An arginine sits in a short loop between two strands of the target, an ArsR family transcriptional regulator from a Nitrososphaeria archaeon. Beside it runs a helix bearing two tyrosines, and together these make up much of the site for an 88-residue minibinder. All structures and effects on binding here are computed, judged from a predicted interface rather than measured.

Target: MLENELIDRVADVLGALGNRTRLRIIKLIAETDRPLHIKALSRALKVRYSAIYRHVATLRKAGIVTVHEVGRSRVVALRHQKELDDLLKIATQFTK

Starting binder: SDEKLKELAKEFAKKILKKYSKEEVRKALRDFEKDNFPENPEEKEKEEKLMEIIFKGIENFLREKGFENVDDDLIDKFFEFFKEEILQ

Co-folded model of the target and the binder:
Amino acid sequence: MLENELIDRVADVLGALGNRTRLRIIKLIAETDRPLHIKALSRALKVRYSAIYRHVATLRKAGIVTVHEVGRSRVVALRHQKELDDLLKIATQFTK
Amino acid sequence: SDEKLKELAKEFAKKILKKYSKEEVRKALRDFEKDNFPENPEEKEKEEKLMEIIFKGIENFLREKGFENVDDDLIDKFFEFFKEEILQ
């Protein structure tokens, strides 16, 4: 049962997941099983850097990813990868 | 159309340049495109805040101009025209 005090925070998490590009970002990081530079995400997904930057910011704000500085650049990692994977697997049941 | 978005990007650029110097905006855009932020923490924070202002400003500006569906693709396309206007 979803508690009332968690509704807003859960809505933020699910809202951040509710985007095709953000799901592709998550999938790519998970499949690579290591933090990825924002530029690497941009190249791999063939999405403009500015769009990846904004999507990562949305994911970060929702607590789905962390962003780490490596040298003078930024890498993106999944925060709760196993739990996120389980959640997304369950979500696929609604597509059938 | 692309022509309409380019004209609007010129107008938006003029609004940004009333608040920030062209050199500030150009530097922030160049550092952003290279994913190569300044080592100085104060400069880093300033550029990050400026980029946040620019992206939120684009969204607000397009809504004010009557675009009903301001999605990421539209913001991204507008941002590219804005960059062309500033960096040329």
């Amino acid at each position: 049962m979803l508690e009332n005090e968690l509704i807003d925070r859960v809505a933020d998490v699910l809202g951040a997941l509710g985007n095709r590009t953000r799901l592709r970002i998550i999938k790519l990081i998970a499949e690579t099983d290591r933090p990825l530079h924002i530029k690497a995400l941009s190249r791999a997904l063939k999405v403009r850097y500015s769009a990846i930057y904004r999507h990562v910011a949305t994911l970060r704000k929702a607590g789905i990813v962390t962003v780490h500085e490596v040298g003078r650049s930024r890498v993106v990692a999944l925060r709760h990868q196993k739990e996120l994977d389980d959640l997304l697997k369950i979500a696929t049941q609604f597509t059938k | 159309s692309d022509e309409k978005l380019k004209e609007l990007a010129k107008e938006f650029a003029k609004k940004i340049l009333k608040k920030y110097s062209k050199e500030e905006v150009r530097k922030a855009l160049r550092d952003f495109e290279k994913d190569n932020f300044p080592e100085n923490p104060e400069e880093k924070e300033k550029e990050e805040k400026l980029m946040e202002i620019i992206f939120k400003g684009i969204e607000n500006f397009l809504r004010e101009k009557g675009f009903e569906n301001v999605d990421d693709d539209l913001i991204d396309k507008f941002f590219e025209f804005f960059k062309e206007e500033i960096l040329q």

At the outset, the binder's loop around F37 meets the target's R72 to R74, while its helices lie against the target's stretch from R48 to H55.

## F55Y and D72N

What happens when the binder takes F55Y in helix 3 and D72N in helix 4? The modelled interface deteriorates. F55 packed against the target's S50, Y53 and R54, and D72 formed a salt bridge with R54. The mutant cannot be placed reliably, so either the added hydroxyl or the missing charge could be responsible.

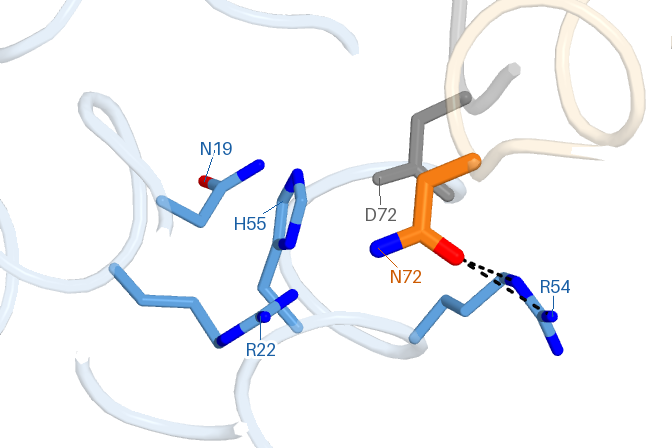
D72N near the target's N19, R22, R54 and H55, with the old side chain gray, the new one orange and target residues blue. Only one of the repeated predictions is pictured each time, with dashes for its possible hydrogen bonds; the description keeps to bonds found in a majority of the models.

## I75Y

Does I75Y, a ring in helix 4, make a difference? The prediction is essentially unchanged. Tyrosine rests on the target's R54 as isoleucine did, though the binder's loop loses some contacts elsewhere. The starting design stays.

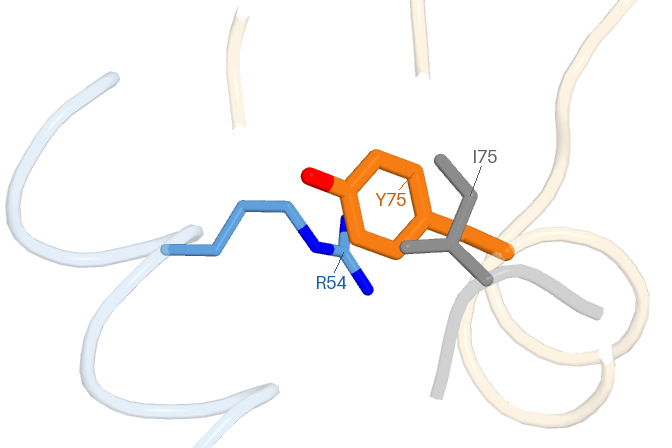
I75Y beside the target's R54.

## F37Y

How does the loop respond to F37Y? This mutant comes out level in the prediction. Tyrosine keeps the hydrogen bonds to the target's R72 and the packing on R74, but no longer packs against E69, R72 or S73. It is not adopted.

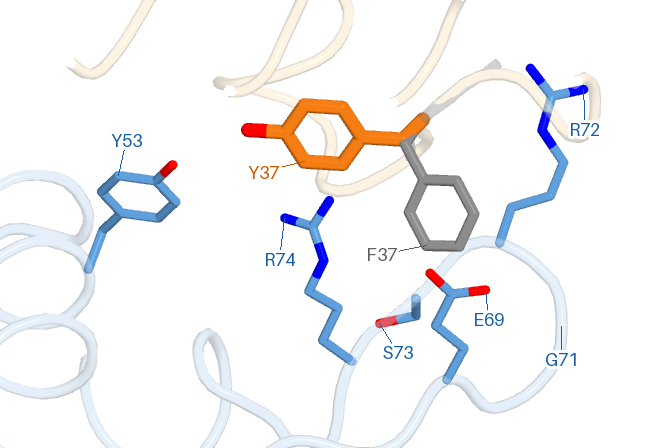
F37Y among the target's Y53, E69 and R72 to R74.

## F37W and E39I

What about F37W with E39I, in the same loop? The modelled interface improves. Tryptophan keeps the backbone pairing with the target's R72 and now spans Y53 and R74, while isoleucine lies against R72 as glutamate did. The broader ring may bridge the target's helix and strand better, although neither mutation is tested alone. Both enter the best design so far.

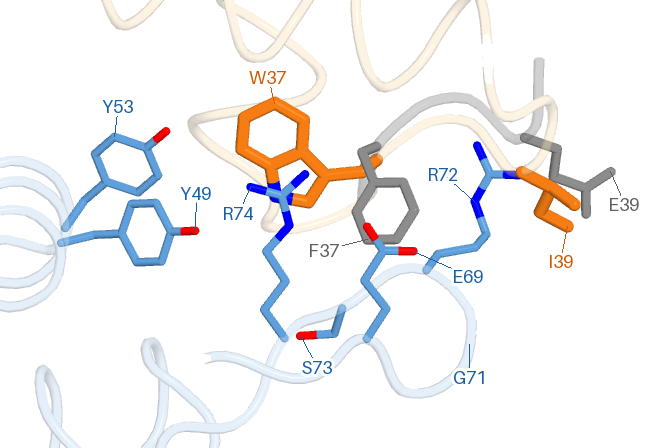
F37W and E39I with the target's Y49, Y53, E69 and G71 to R74.

## K34R and D72E

Do the charge-preserving swaps K34R and D72E matter? There is no clear predicted change, and neither is kept. Position 34, in helix 2, only grazes the target's K39 with either side chain. Glutamate at 72 retains the salt bridge to the target's R54, while a hydrogen bond to H55 gives way to packing.

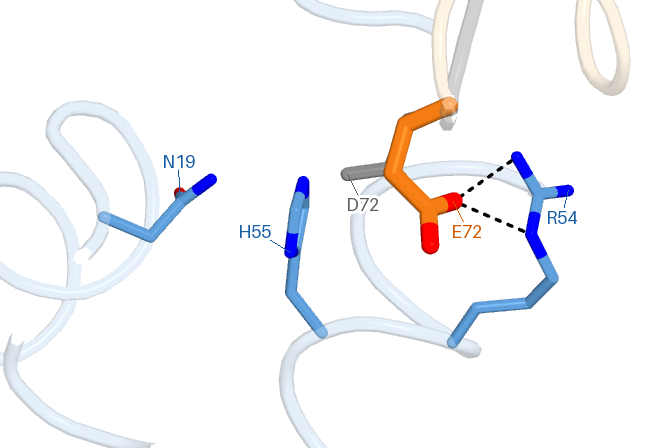
D72E near the target's N19, R54 and H55.

## F79M

Can methionine stand in for a helix 4 ring, as F79M? The result is a predicted loss. F79 packed on the target's S50, and the mutant has no dependable docking position. The rigid ring may fill that space, or support the binder's fold, better than a flexible chain.

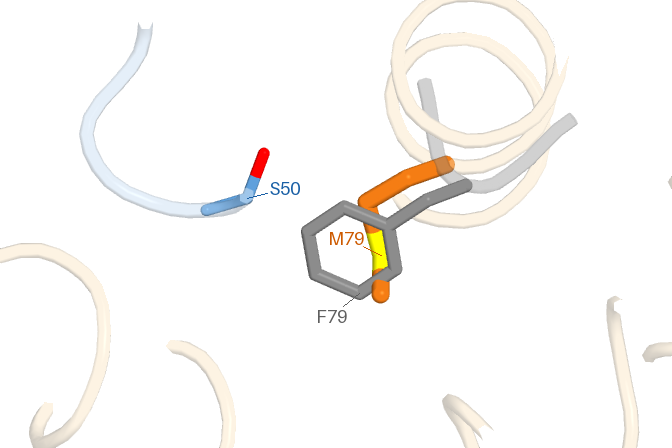
F79M beside the target's S50.

## D72L

What does D72L do on its own? It comes out behind in the prediction. Leucine packs on the target's R54 and H55 but gives up aspartate's salt bridge and hydrogen bonds. Since glutamate was tolerated and the mutant containing asparagine also lost ground, negative charge here probably matters.

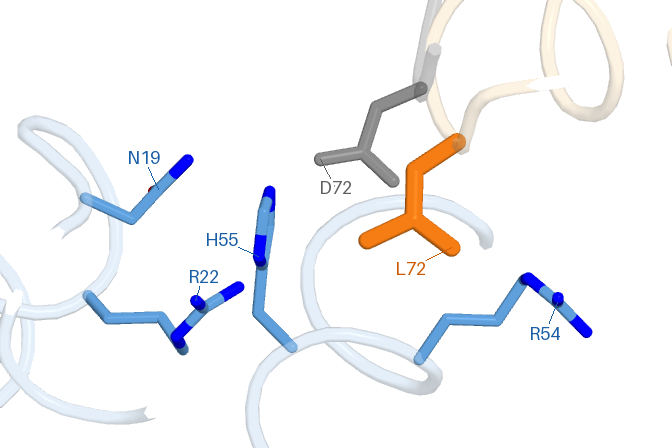
D72L near the target's N19, R22, R54 and H55.

## F32Y and K44M

How do F32Y in helix 2 and K44M in helix 3 fare together? The modelled interface deteriorates sharply. F32 nestled against the target's Y49, S50 and Y53, and K44 made a salt bridge with E69. A crowded hydroxyl or the lost charge pair could be the cause, but the predicted complex is too uncertain to tell.

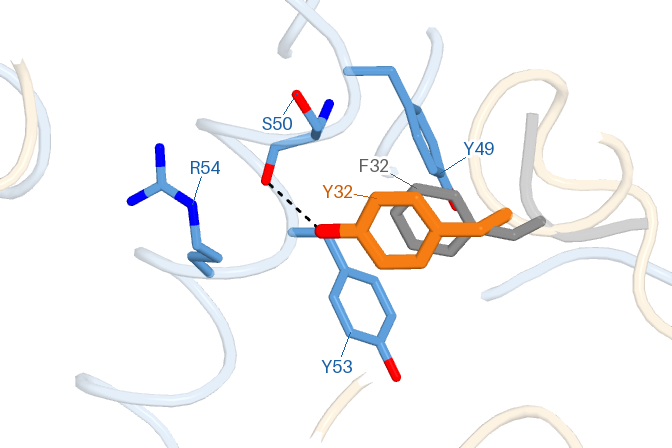
F32Y among the target's Y49, S50, Y53 and R54.

## E33H

Does E33H, in helix 2, affect the interface? It brings a predicted loss. Glutamate only brushed the target's K39, and histidine makes no consistent contact. So small a difference in contacts does not explain the result.

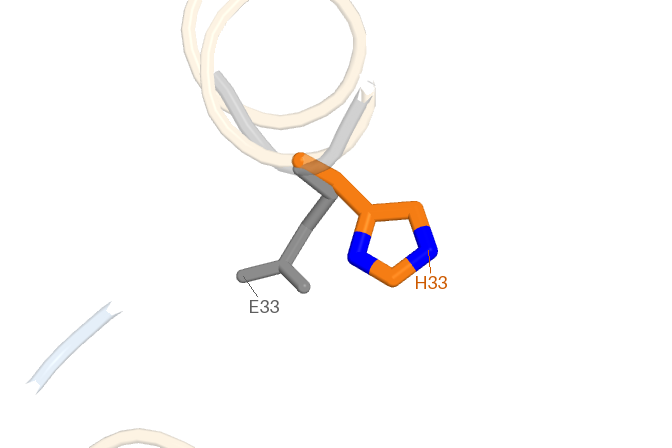
E33H, with no target residue close enough to be drawn.

## F32L and D35Y

What if F32L is paired with D35Y in the loop? The mutant falls behind in the prediction. Leucine still touches the target's S50 and Y53 but misses Y49. Tyrosine trades aspartate's hydrogen bonds to Y49 and S73 for packing along R72 to R74 and a bond to R74's backbone. The binder's W37 also loses its backbone pairing with R72, suggesting that one or both mutations shift the loop.

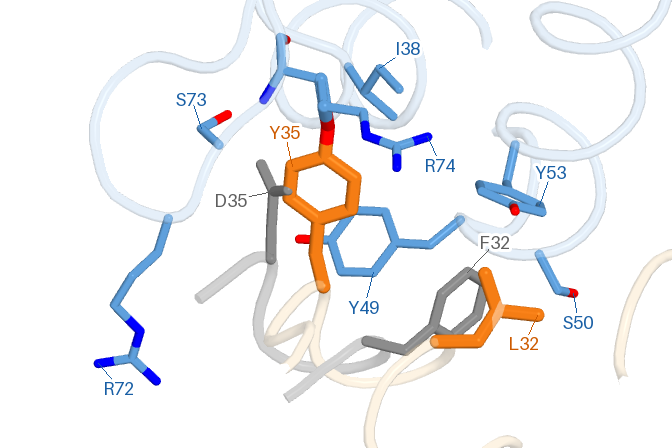
D35Y and F32L with the target's I38, Y49, S50, Y53 and R72 to R74.

## N36I and E48K

What follows from N36I in the loop and E48K in helix 3? The modelled interface deteriorates. N36 lay against the target's R72, and E48 formed a salt bridge with R74. Lysine would be expected to repel that arginine, but no reliable complex emerges, and isoleucine may contribute too.

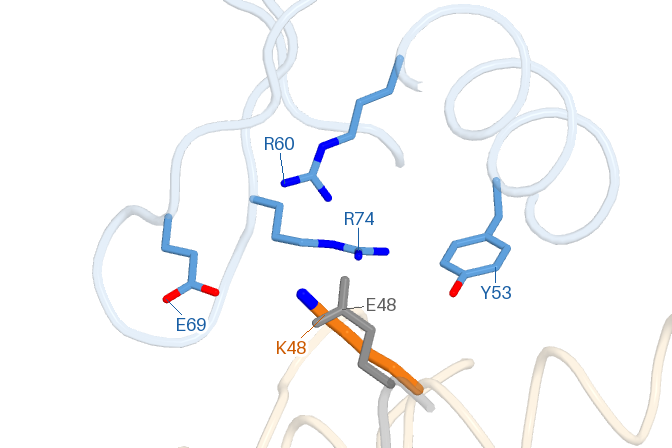
E48K near the target's Y53, R60, E69 and R74.

## K34L

Does removing a charge with K34L change anything? The prediction holds steady, and the mutation is set aside. Leucine skims the target's K39 just as lysine and arginine did, so this position appears tolerant.

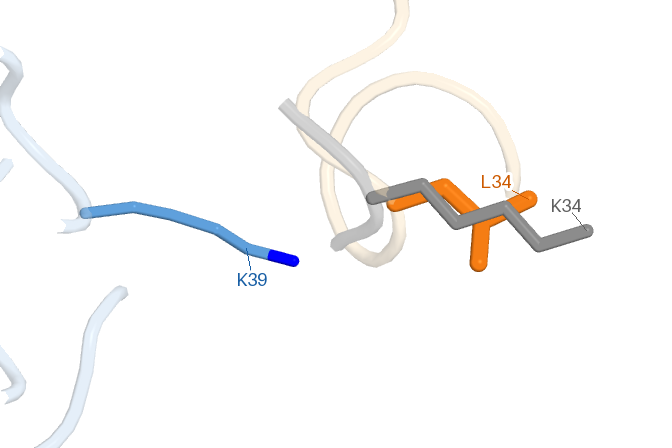
K34L beside the target's K39.

## W37Q and D76Q

How does the binder take two glutamines, W37Q and D76Q? The pair gives a predicted loss. W37 covered the target's Y53 and R74, while D76, in helix 4, packed on R48 and hydrogen-bonded to S50. The mutant's placement is uncertain, and the costs of losing a ring and an acid cannot be separated.

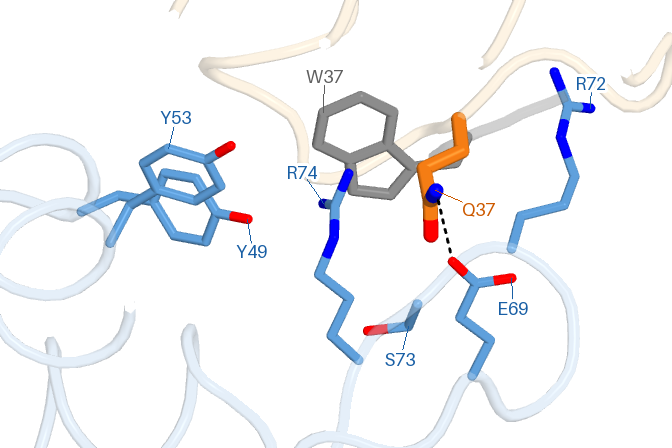
W37Q among the target's Y49, Y53, E69 and R72 to R74.

## D35P

What does proline do to the loop in D35P? It comes out behind in the prediction. Aspartate hydrogen-bonded to the target's Y49 and S73, whereas proline makes only glancing contact with K39, R72 and S73. The earlier mutant with tyrosine here lost the same bonds, which suggests they help seat the loop.

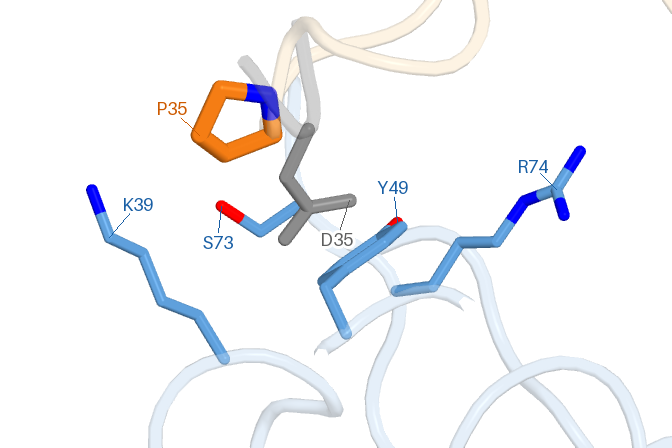
D35P near the target's K39, Y49, S73 and R74.

## E80D

Does shortening a helix 4 acid with E80D register? The modelled interface improves greatly. E80 bridged to the target's R48 in the starting design but scarcely reaches it in the best design so far. Aspartate restores that salt bridge, perhaps because its shorter chain holds the charge in a better position. E80D is carried forward.

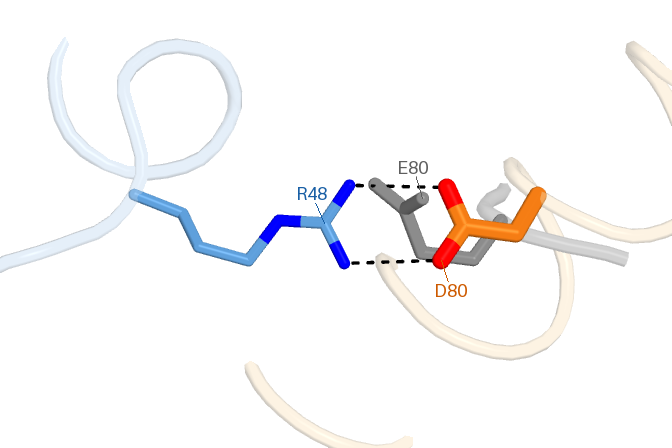
E80D beside the target's R48.

## K44R and E48D

What do K44R and E48D do together in helix 3? They deliver a predicted gain, and both are kept. Arginine preserves the salt bridge to the target's E69, despite sitting near the positive R74. Aspartate keeps the bridge to R74, adds hydrogen bonding to Y53 and avoids glutamate's close approach to E69. The binder's W37 also gains a hydrogen bond to Y49. This richer network plausibly helps, though neither mutation can be credited alone.

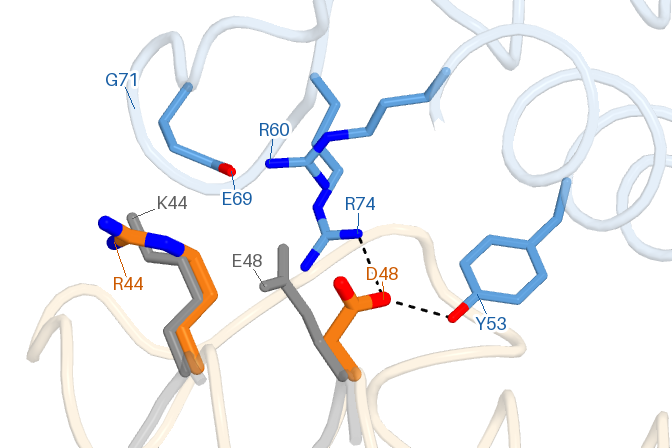
E48D and K44R with the target's Y53, R60, E69, G71 and R74.

## E52F and D76W

How are two aromatics, E52F in helix 3 and D76W in helix 4, received? The mutant comes out far behind in the prediction, with no trustworthy binding arrangement. E52 hardly touched the target's Y53, but D76 engaged R48, S50 and, through a salt bridge, R54. Replacing that small acid with a bulky ring is a likely cause, though E52F may share the blame.

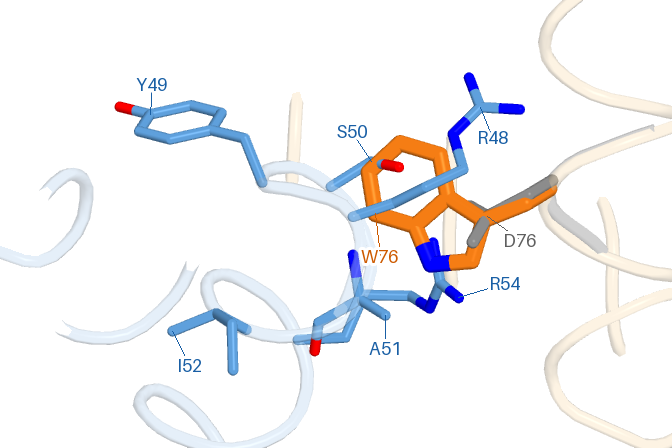
D76W, laid onto the earlier design's pose, among the target's R48 to I52 and R54.

## What this target wants

The best design overall carries F37W, E39I, K44R, E48D and E80D. It comes out far ahead of the start in the prediction, with a confidently modelled interface.

Final binder: SDEKLKELAKEFAKKILKKYSKEEVRKALRDFEKDNWPINPEEREKEDKLMEIIFKGIENFLREKGFENVDDDLIDKFFDFFKEEILQ

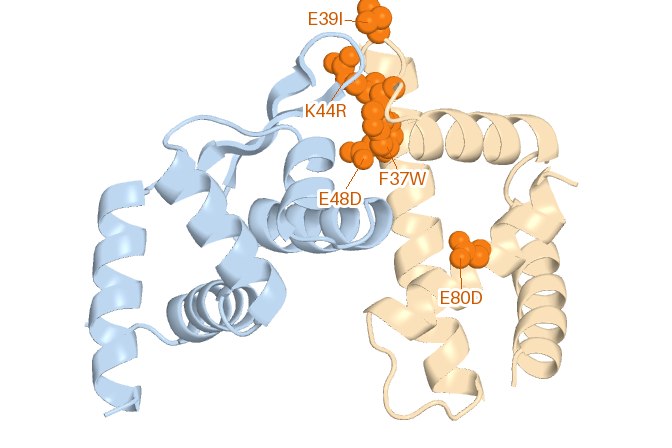
The final complex, with the target pale blue, the binder pale orange and side chains that differ from the start as orange spheres.

The predictions favor acids facing the target's arginines: binder D80 at R48, D72 and D76 at R54, and D48 at R74. Length can matter, since aspartate beats glutamate at 80 while either serves at 72. Opposite the target's E69, the favored designs keep a positive residue at binder position 44.

They also retain phenylalanines at binder positions 32, 55 and 79 around the target's S50, though only 79 is tested alone. In the loop, they favor D35 bonding to the target's Y49 and S73, and W37, alongside I39, covering Y53 and R74 while pairing with R72's backbone.

Binder position 34 is permissive, and 75 accepts isoleucine or tyrosine. The predictions argue against leucine at 72, proline at 35, methionine at 79 and histidine at 33. Less certainly, because these changes come in pairs, they discourage removing the acid at 76, reversing the charge at 48 and adding hydroxyls at 32 or 55.